# Designing a minibinder against SdhE

The surface this binder covers is a mostly helical patch of the FAD assembly factor SdhE from Kangiella, where hydrophobic side chains mingle with acidic residues, tyrosines and loop backbone.

Target sequence: MTDEQLKKLHWASRRGMLELDVVLIPYLEEEACQFDDAKSAEYATFLEQDDPDLYAWIMGYETPKPEFEGFVIAIKEFINKKIK

The 93-residue binder meets this patch mainly with its first and third helices.

Starting design: SAKKEIKAYYRRVESTSKDTALRMLKNLAKKGASDKKIKRVIDYYKEYEKIVEDIVKDFLNDDDDDDDDDKLINAKKKIKEATLKFIKKLLFQ

Modelled complex:
Amino acid sequence: MTDEQLKKLHWASRRGMLELDVVLIPYLEEEACQFDDAKSAEYATFLEQDDPDLYAWIMGYETPKPEFEGFVIAIKEFINKKIK
Amino acid sequence: SAKKEIKAYYRRVESTSKDTALRMLKNLAKKGASDKKIKRVIDYYKEYEKIVEDIVKDFLNDDDDDDDDDKLINAKKKIKEATLKFIKKLLFQ
Repeated sequence: MTDEQLKKLHWASRRGMLELDVVLIPYLEEEACQFDDAKSAEYATFLEQDDPDLYAWIMGYETPKPEFEGFVIAIKEFINKKIK
Repeated sequence: SAKKEIKAYYRRVESTSKDTALRMLKNLAKKGASDKKIKRVIDYYKEYEKIVEDIVKDFLNDDDDDDDDDKLINAKKKIKEATLKFIKKLLFQ
């Protein structure tokens, strides 16, 4: 992805909820920054979703929209390996 | 000032933590979660709130302001680390 796309994703990863900041910012910095152009565009759409929806999907008390299931799974796995 | 900033940061954390706790507990009850699981989630939120409160108290009780920016950055880092540990506990309980 381009530096411009990365800056936009970094901006979008900053949330109003600290619980999302501590997950989404390092996920971008360590993993999502490596996405190709197509996956980056899909991830940008995921980050356009509202904080309550993102939190509910990541924490597993609501089922994510099918198009975002892959991102939610990857983010849960990132959380699991980020802390021992 | 750094004291004003950490107090505003704490109030943001406290407010969103209470809202997210209520939403998660409501959804767990709808899904038929056991009383034991619900109590465990409540206990995790209480533990998390105390950890964050203690970090903020330690910062506010430090009257030596020589390195306020560095101390503020470290306090925020501790809160972020505590928050991520808390999120992992909730997710993989």

Every structure and binding outcome here is computed, not measured. Each variant is compared with the template, the best design up to that point.

## 1. Leu91 to Pro

Q: How is predicted binding affected by Leu91 to Pro?

A: Very negatively. In binder helix 3, Leu91 rests against the target's Met59, Lys76 and Ile79. The variant yields no reliable bound structure, probably because proline both shortens this hydrophobic contact and disrupts the helix.

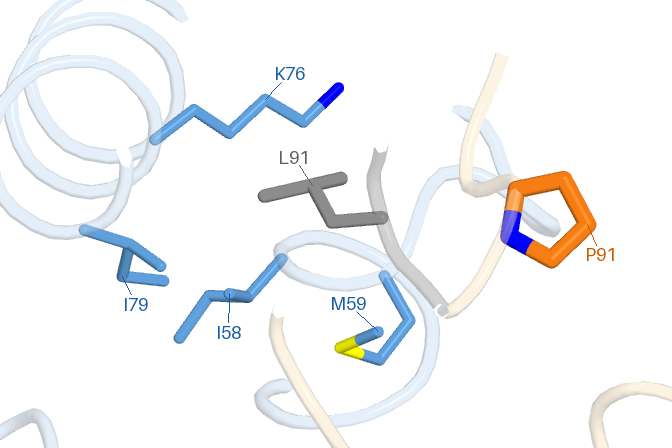
Leu91 to Pro, overlaid on the template's pose near target Met59, Lys76 and Ile79, with the old side chain gray, the new one orange and target residues blue. Each close-up shows one of several predicted models, with close polar atoms joined by dashes; the discussion ignores those that don't recur across predictions.

## 2. Arg12 to Asp and Lys39 to Asp

Q: Up, down or flat: where do Arg12 to Asp and Lys39 to Asp send predicted binding?

A: Down. Arg12, in helix 1, hydrogen-bonds to the backbone of target Arg15 and Gly16 and forms a salt bridge with Asp21. Aspartate holds none of these and may repel Asp21. Position 39, in helix 2, has no lasting target contact either way, so Arg12 is the likelier cause, though neither substitution is tested alone.

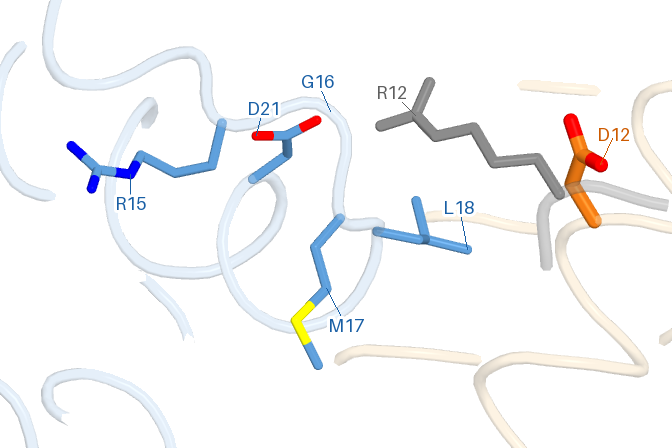
Arg12 to Asp beside target Arg15, Gly16 and Asp21.

## 3. Thr20 to Leu

Q: True or false: Thr20 to Leu changes predicted binding very little.

A: False; it deteriorates. Thr20, in helix 1, lies against target Met17 and Tyr55. Leucine instead reaches Glu19, Tyr55 and Met59, and its backbone hydrogen-bonds to Tyr55. Despite those contacts, its bulk may shift the helix unfavorably.

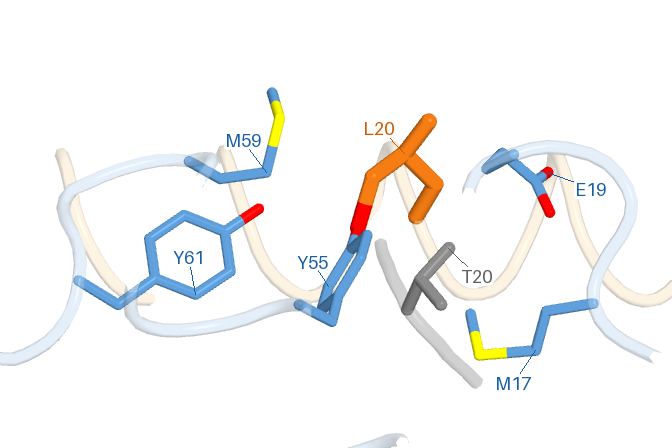
Thr20 to Leu among target Met17, Glu19, Tyr55 and Met59.

## 4. Tyr48 to Phe

Q: Should I prioritize Tyr48 to Phe?

A: No; predicted binding falls. Tyr48, in helix 2, only grazes target Leu18, and phenylalanine makes no persistent contact. Binder Tyr45 also loses its hydrogen bond to target Tyr55, so the missing hydroxyl may act indirectly.

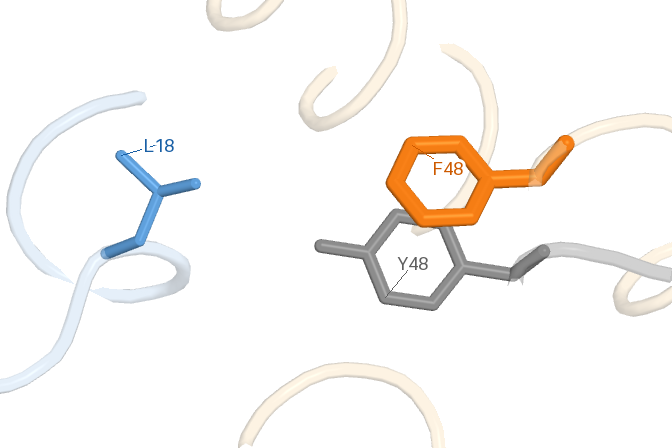
Tyr48 to Phe near target Leu18.

## 5. Leu91 to Trp

Q: Is the binder expected to bind better or worse after Leu91 to Trp?

A: Much worse. Tryptophan keeps leucine's contacts with target Met59, Lys76 and Ile79, and adds packing and a backbone hydrogen bond at Ile58. Taken with the proline result, this suggests a site that needs a helix-friendly side chain of moderate size.

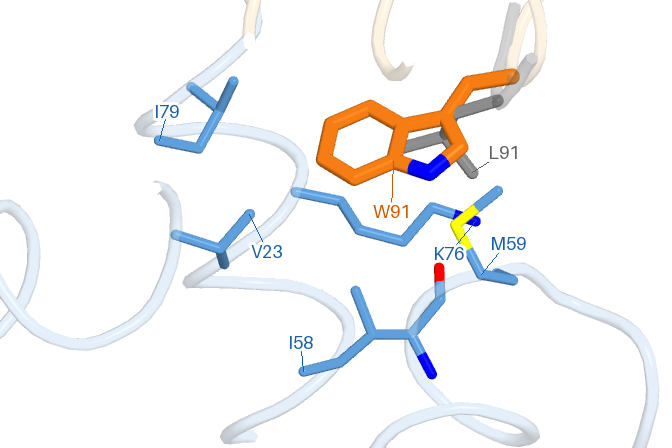
Leu91 to Trp among target Ile58, Met59, Lys76 and Ile79.

## 6. Lys88 to Met

Q: What does Lys88 to Met do to predicted binding?

A: It harms it severely. Lys88, in helix 3, lies along target Ile79, Asn80 and Ile83 and hydrogen-bonds to the backbone of the last two. With methionine, no dependable complex emerges. It is similarly long but lacks the amino group, which probably secures this end of the target helix.

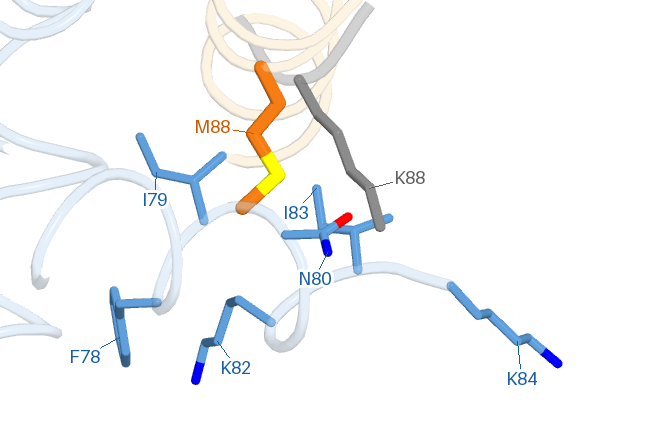
Lys88 to Met, overlaid on the template's pose beside target Ile79, Asn80 and Ile83.

## 7. Lys31 to Ala and Ile87 to Thr

Q: Does predicted binding go up, down or stay flat with Lys31 to Ala and Ile87 to Thr?

A: Sharply down. Lys31, in helix 1, hydrogen-bonds to the backbone of target Tyr61, while Ile87, in helix 3, sits against Glu19, Tyr55 and Met59. The variant has no convincing placement on the target. Losing the lysine, making position 87 polar, or both could be responsible.

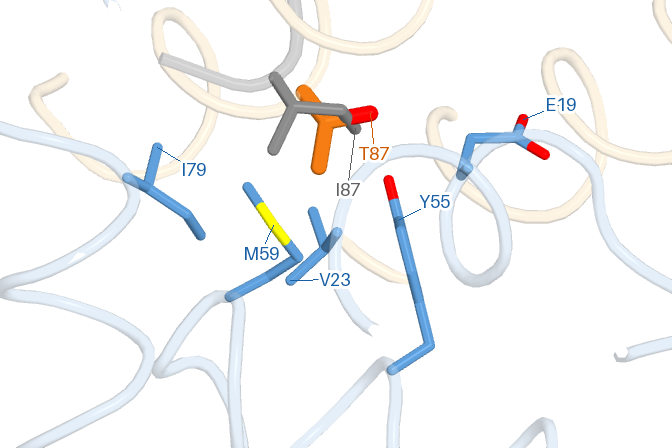
Ile87 to Thr, overlaid on the template's pose near target Glu19, Tyr55 and Met59.

## 8. Lys80 to Met and Phe92 to Asn

Q: True or false: Lys80 to Met with Phe92 to Asn leaves predicted binding much the same.

A: False; it weakens. Both lie in helix 3. Methionine keeps Lys80's contact with target Val22, while asparagine trades Phe92's packing against Ile79 and Asn80 for a hydrogen bond to Asn80. Reduced hydrophobic cover is a plausible cause, but the two effects cannot be separated.

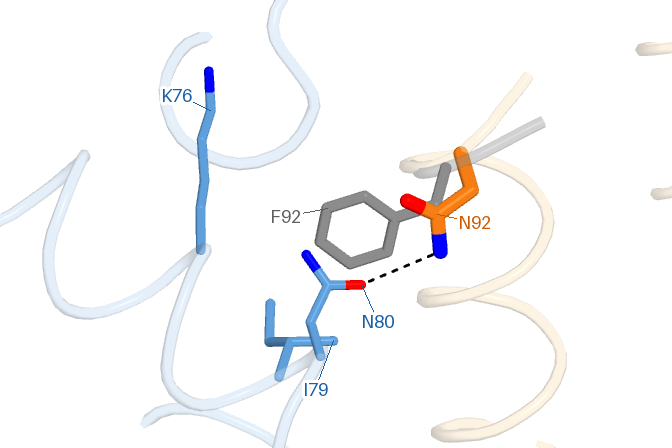
Phe92 to Asn beside target Ile79 and Asn80.

## 9. Asn27 to Phe

Q: Is Asn27 to Phe worth prioritizing?

A: Not particularly; predicted binding is about the same. Both side chains lean on target Tyr61 from helix 1, and a second aromatic ring brings no evident advantage. The starting design remains the template.

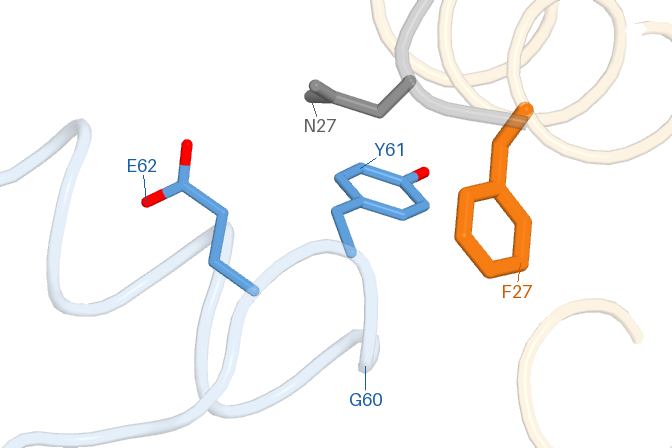
Asn27 to Phe next to target Tyr61.

## 10. Met24 to Lys

Q: Would Met24 to Lys make predicted binding better or worse?

A: Better, and this variant becomes the template. Lysine, in helix 1, touches target Tyr61 just as methionine does, while binder Thr20 moves from Tyr55 toward Glu19. Lysine's carbon chain may preserve the packing while its charge suits the solvent or the aromatic ring, though the contacts don't settle this.

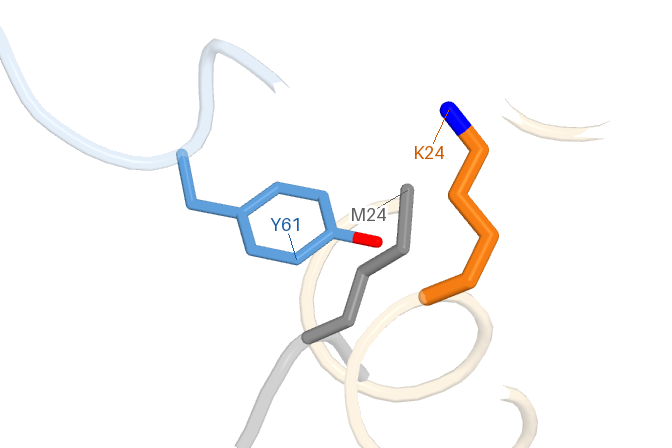
Met24 to Lys next to target Tyr61.

## 11. Arg23 to Met

Q: How is predicted binding affected by Arg23 to Met?

A: It isn't, really, so the template keeps arginine. From helix 1, Arg23 now rests on target Tyr55, and methionine touches both Tyr55 and Tyr61. A long side chain seems adequate here, charged or not.

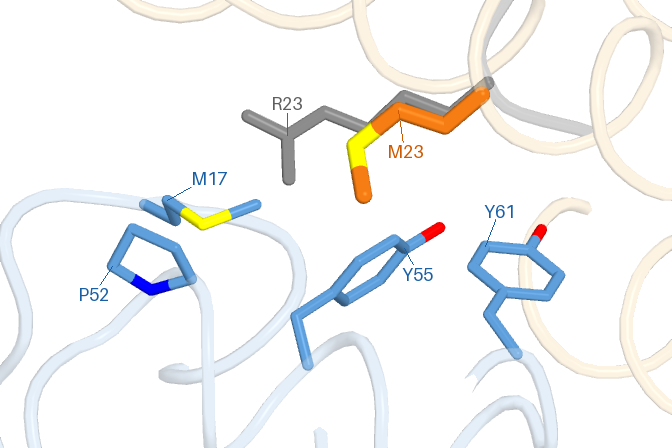
Arg23 to Met near target Tyr55 and Tyr61.

## 12. Val13 to Tyr

Q: Up, down or flat: what is the prediction for Val13 to Tyr?

A: Steeply down. Both residues meet target Leu18 from helix 1, so the contacts don't explain the drop. The large ring may fit poorly where compact valine sits comfortably.

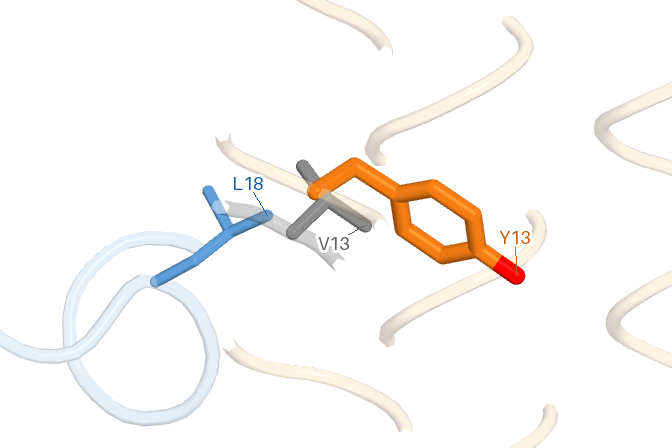
Val13 to Tyr beside target Leu18.

## 13. Thr16 to Ser

Q: True or false: Thr16 to Ser makes little difference to predicted binding.

A: False; it improves, and serine joins Lys24 in the template. Thr16, in helix 1, only brushes target Leu18 and Glu19, whereas serine hydrogen-bonds to Glu19. Shedding the methyl group probably lets the hydroxyl turn toward the glutamate.

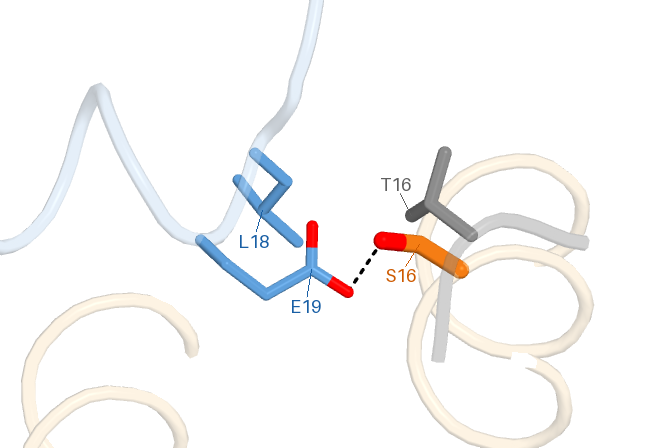
Thr16 to Ser beside target Leu18 and Glu19.

## 14. Thr20 to Ala and Ile87 to Val

Q: Should I prioritize Thr20 to Ala together with Ile87 to Val?

A: Yes; predicted binding rises, and both carry forward. Each smaller side chain stays against target Glu19, and binder Thr83 now touches it too. Thr20's hydrogen bond to Glu19 disappears, as does binder Arg12's salt bridge with Asp21. Less bulk may let both helices settle around Glu19, but neither substitution can be credited alone.

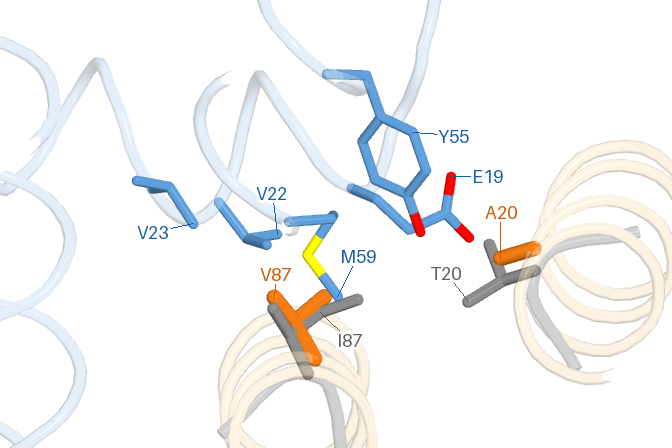
Thr20 to Ala and Ile87 to Val near target Glu19, Tyr55 and Met59.

## 15. Lys76 to Arg

Q: Is binding expected to be better or worse after changing the binder's Lys76 to Arg?

A: Neither; it should be similar, and the template stands. This helix 3 position keeps its positive charge and has no regular contact with the target in either form.

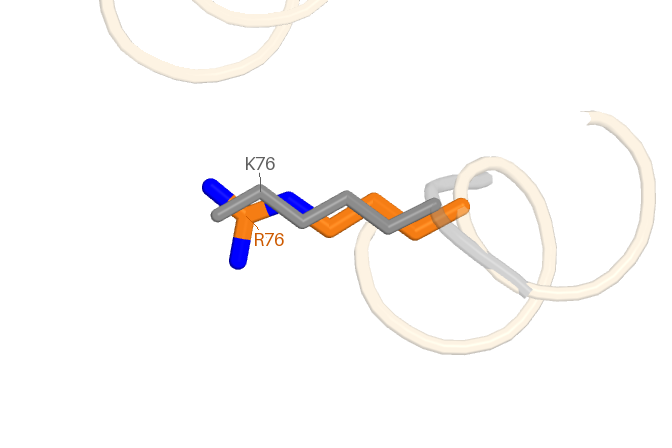
Binder Lys76 to Arg, with no target residue close enough to draw.

## 16. Val87 to Tyr

Q: How does Val87 to Tyr affect predicted binding?

A: Very negatively, so valine stays. Tyrosine keeps the contact with target Glu19 and reaches Val22. Binder Arg23 gains a salt bridge to Glu19, but Ser17 loses its backbone hydrogen bond to that residue and Ala20 loses its packing there. The ring probably crowds a tight junction.

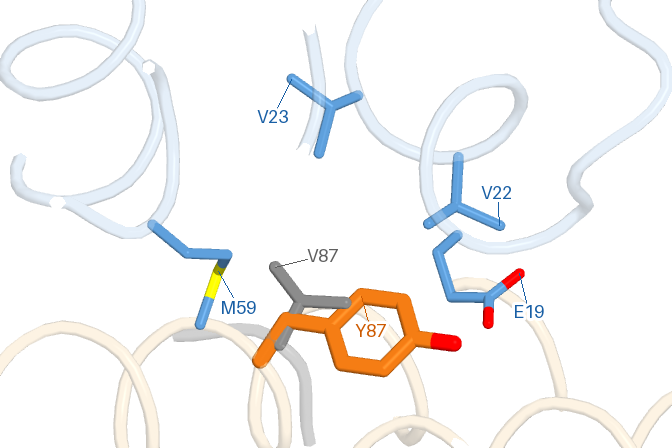
Val87 to Tyr near target Glu19 and Val22.

## What this target wants

The best design overall is variant 14, predicted to bind far better than the start through a confidently modelled interface. It carries Thr16 to Ser, Thr20 to Ala, Met24 to Lys and Ile87 to Val.

Final design: SAKKEIKAYYRRVESSSKDAALRKLKNLAKKGASDKKIKRVIDYYKEYEKIVEDIVKDFLNDDDDDDDDDKLINAKKKIKEATLKFVKKLLFQ

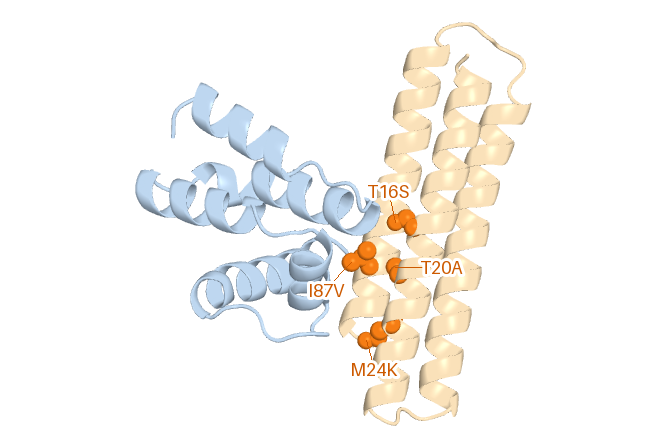
The final complex, with the target pale blue, the binder pale orange and side chains that differ from the start as orange spheres.

Around target Leu18 and Glu19, the predictions favor compact binder residues: valine at 13, a hydrogen-bonding serine at 16, and alanine at 20 paired with valine at 87. At target Tyr61 they favor lysine over methionine at binder position 24, while positions 23 and 27 tolerate the swaps tried.

In helix 3, they favor Leu91 against target Met59, Lys76 and Ile79, and Lys88 bonding to the backbone of Asn80 and Ile83. Binder Tyr48 is worth keeping, as are Arg12 by the target's Gly16 loop and Phe92 by its Asn80, though evidence for the last two comes from paired substitutions.

The predictions disfavor proline at 91, methionine at 88, and added bulk at 13, 20, 87 or 91, even when the larger side chain touches more of the target.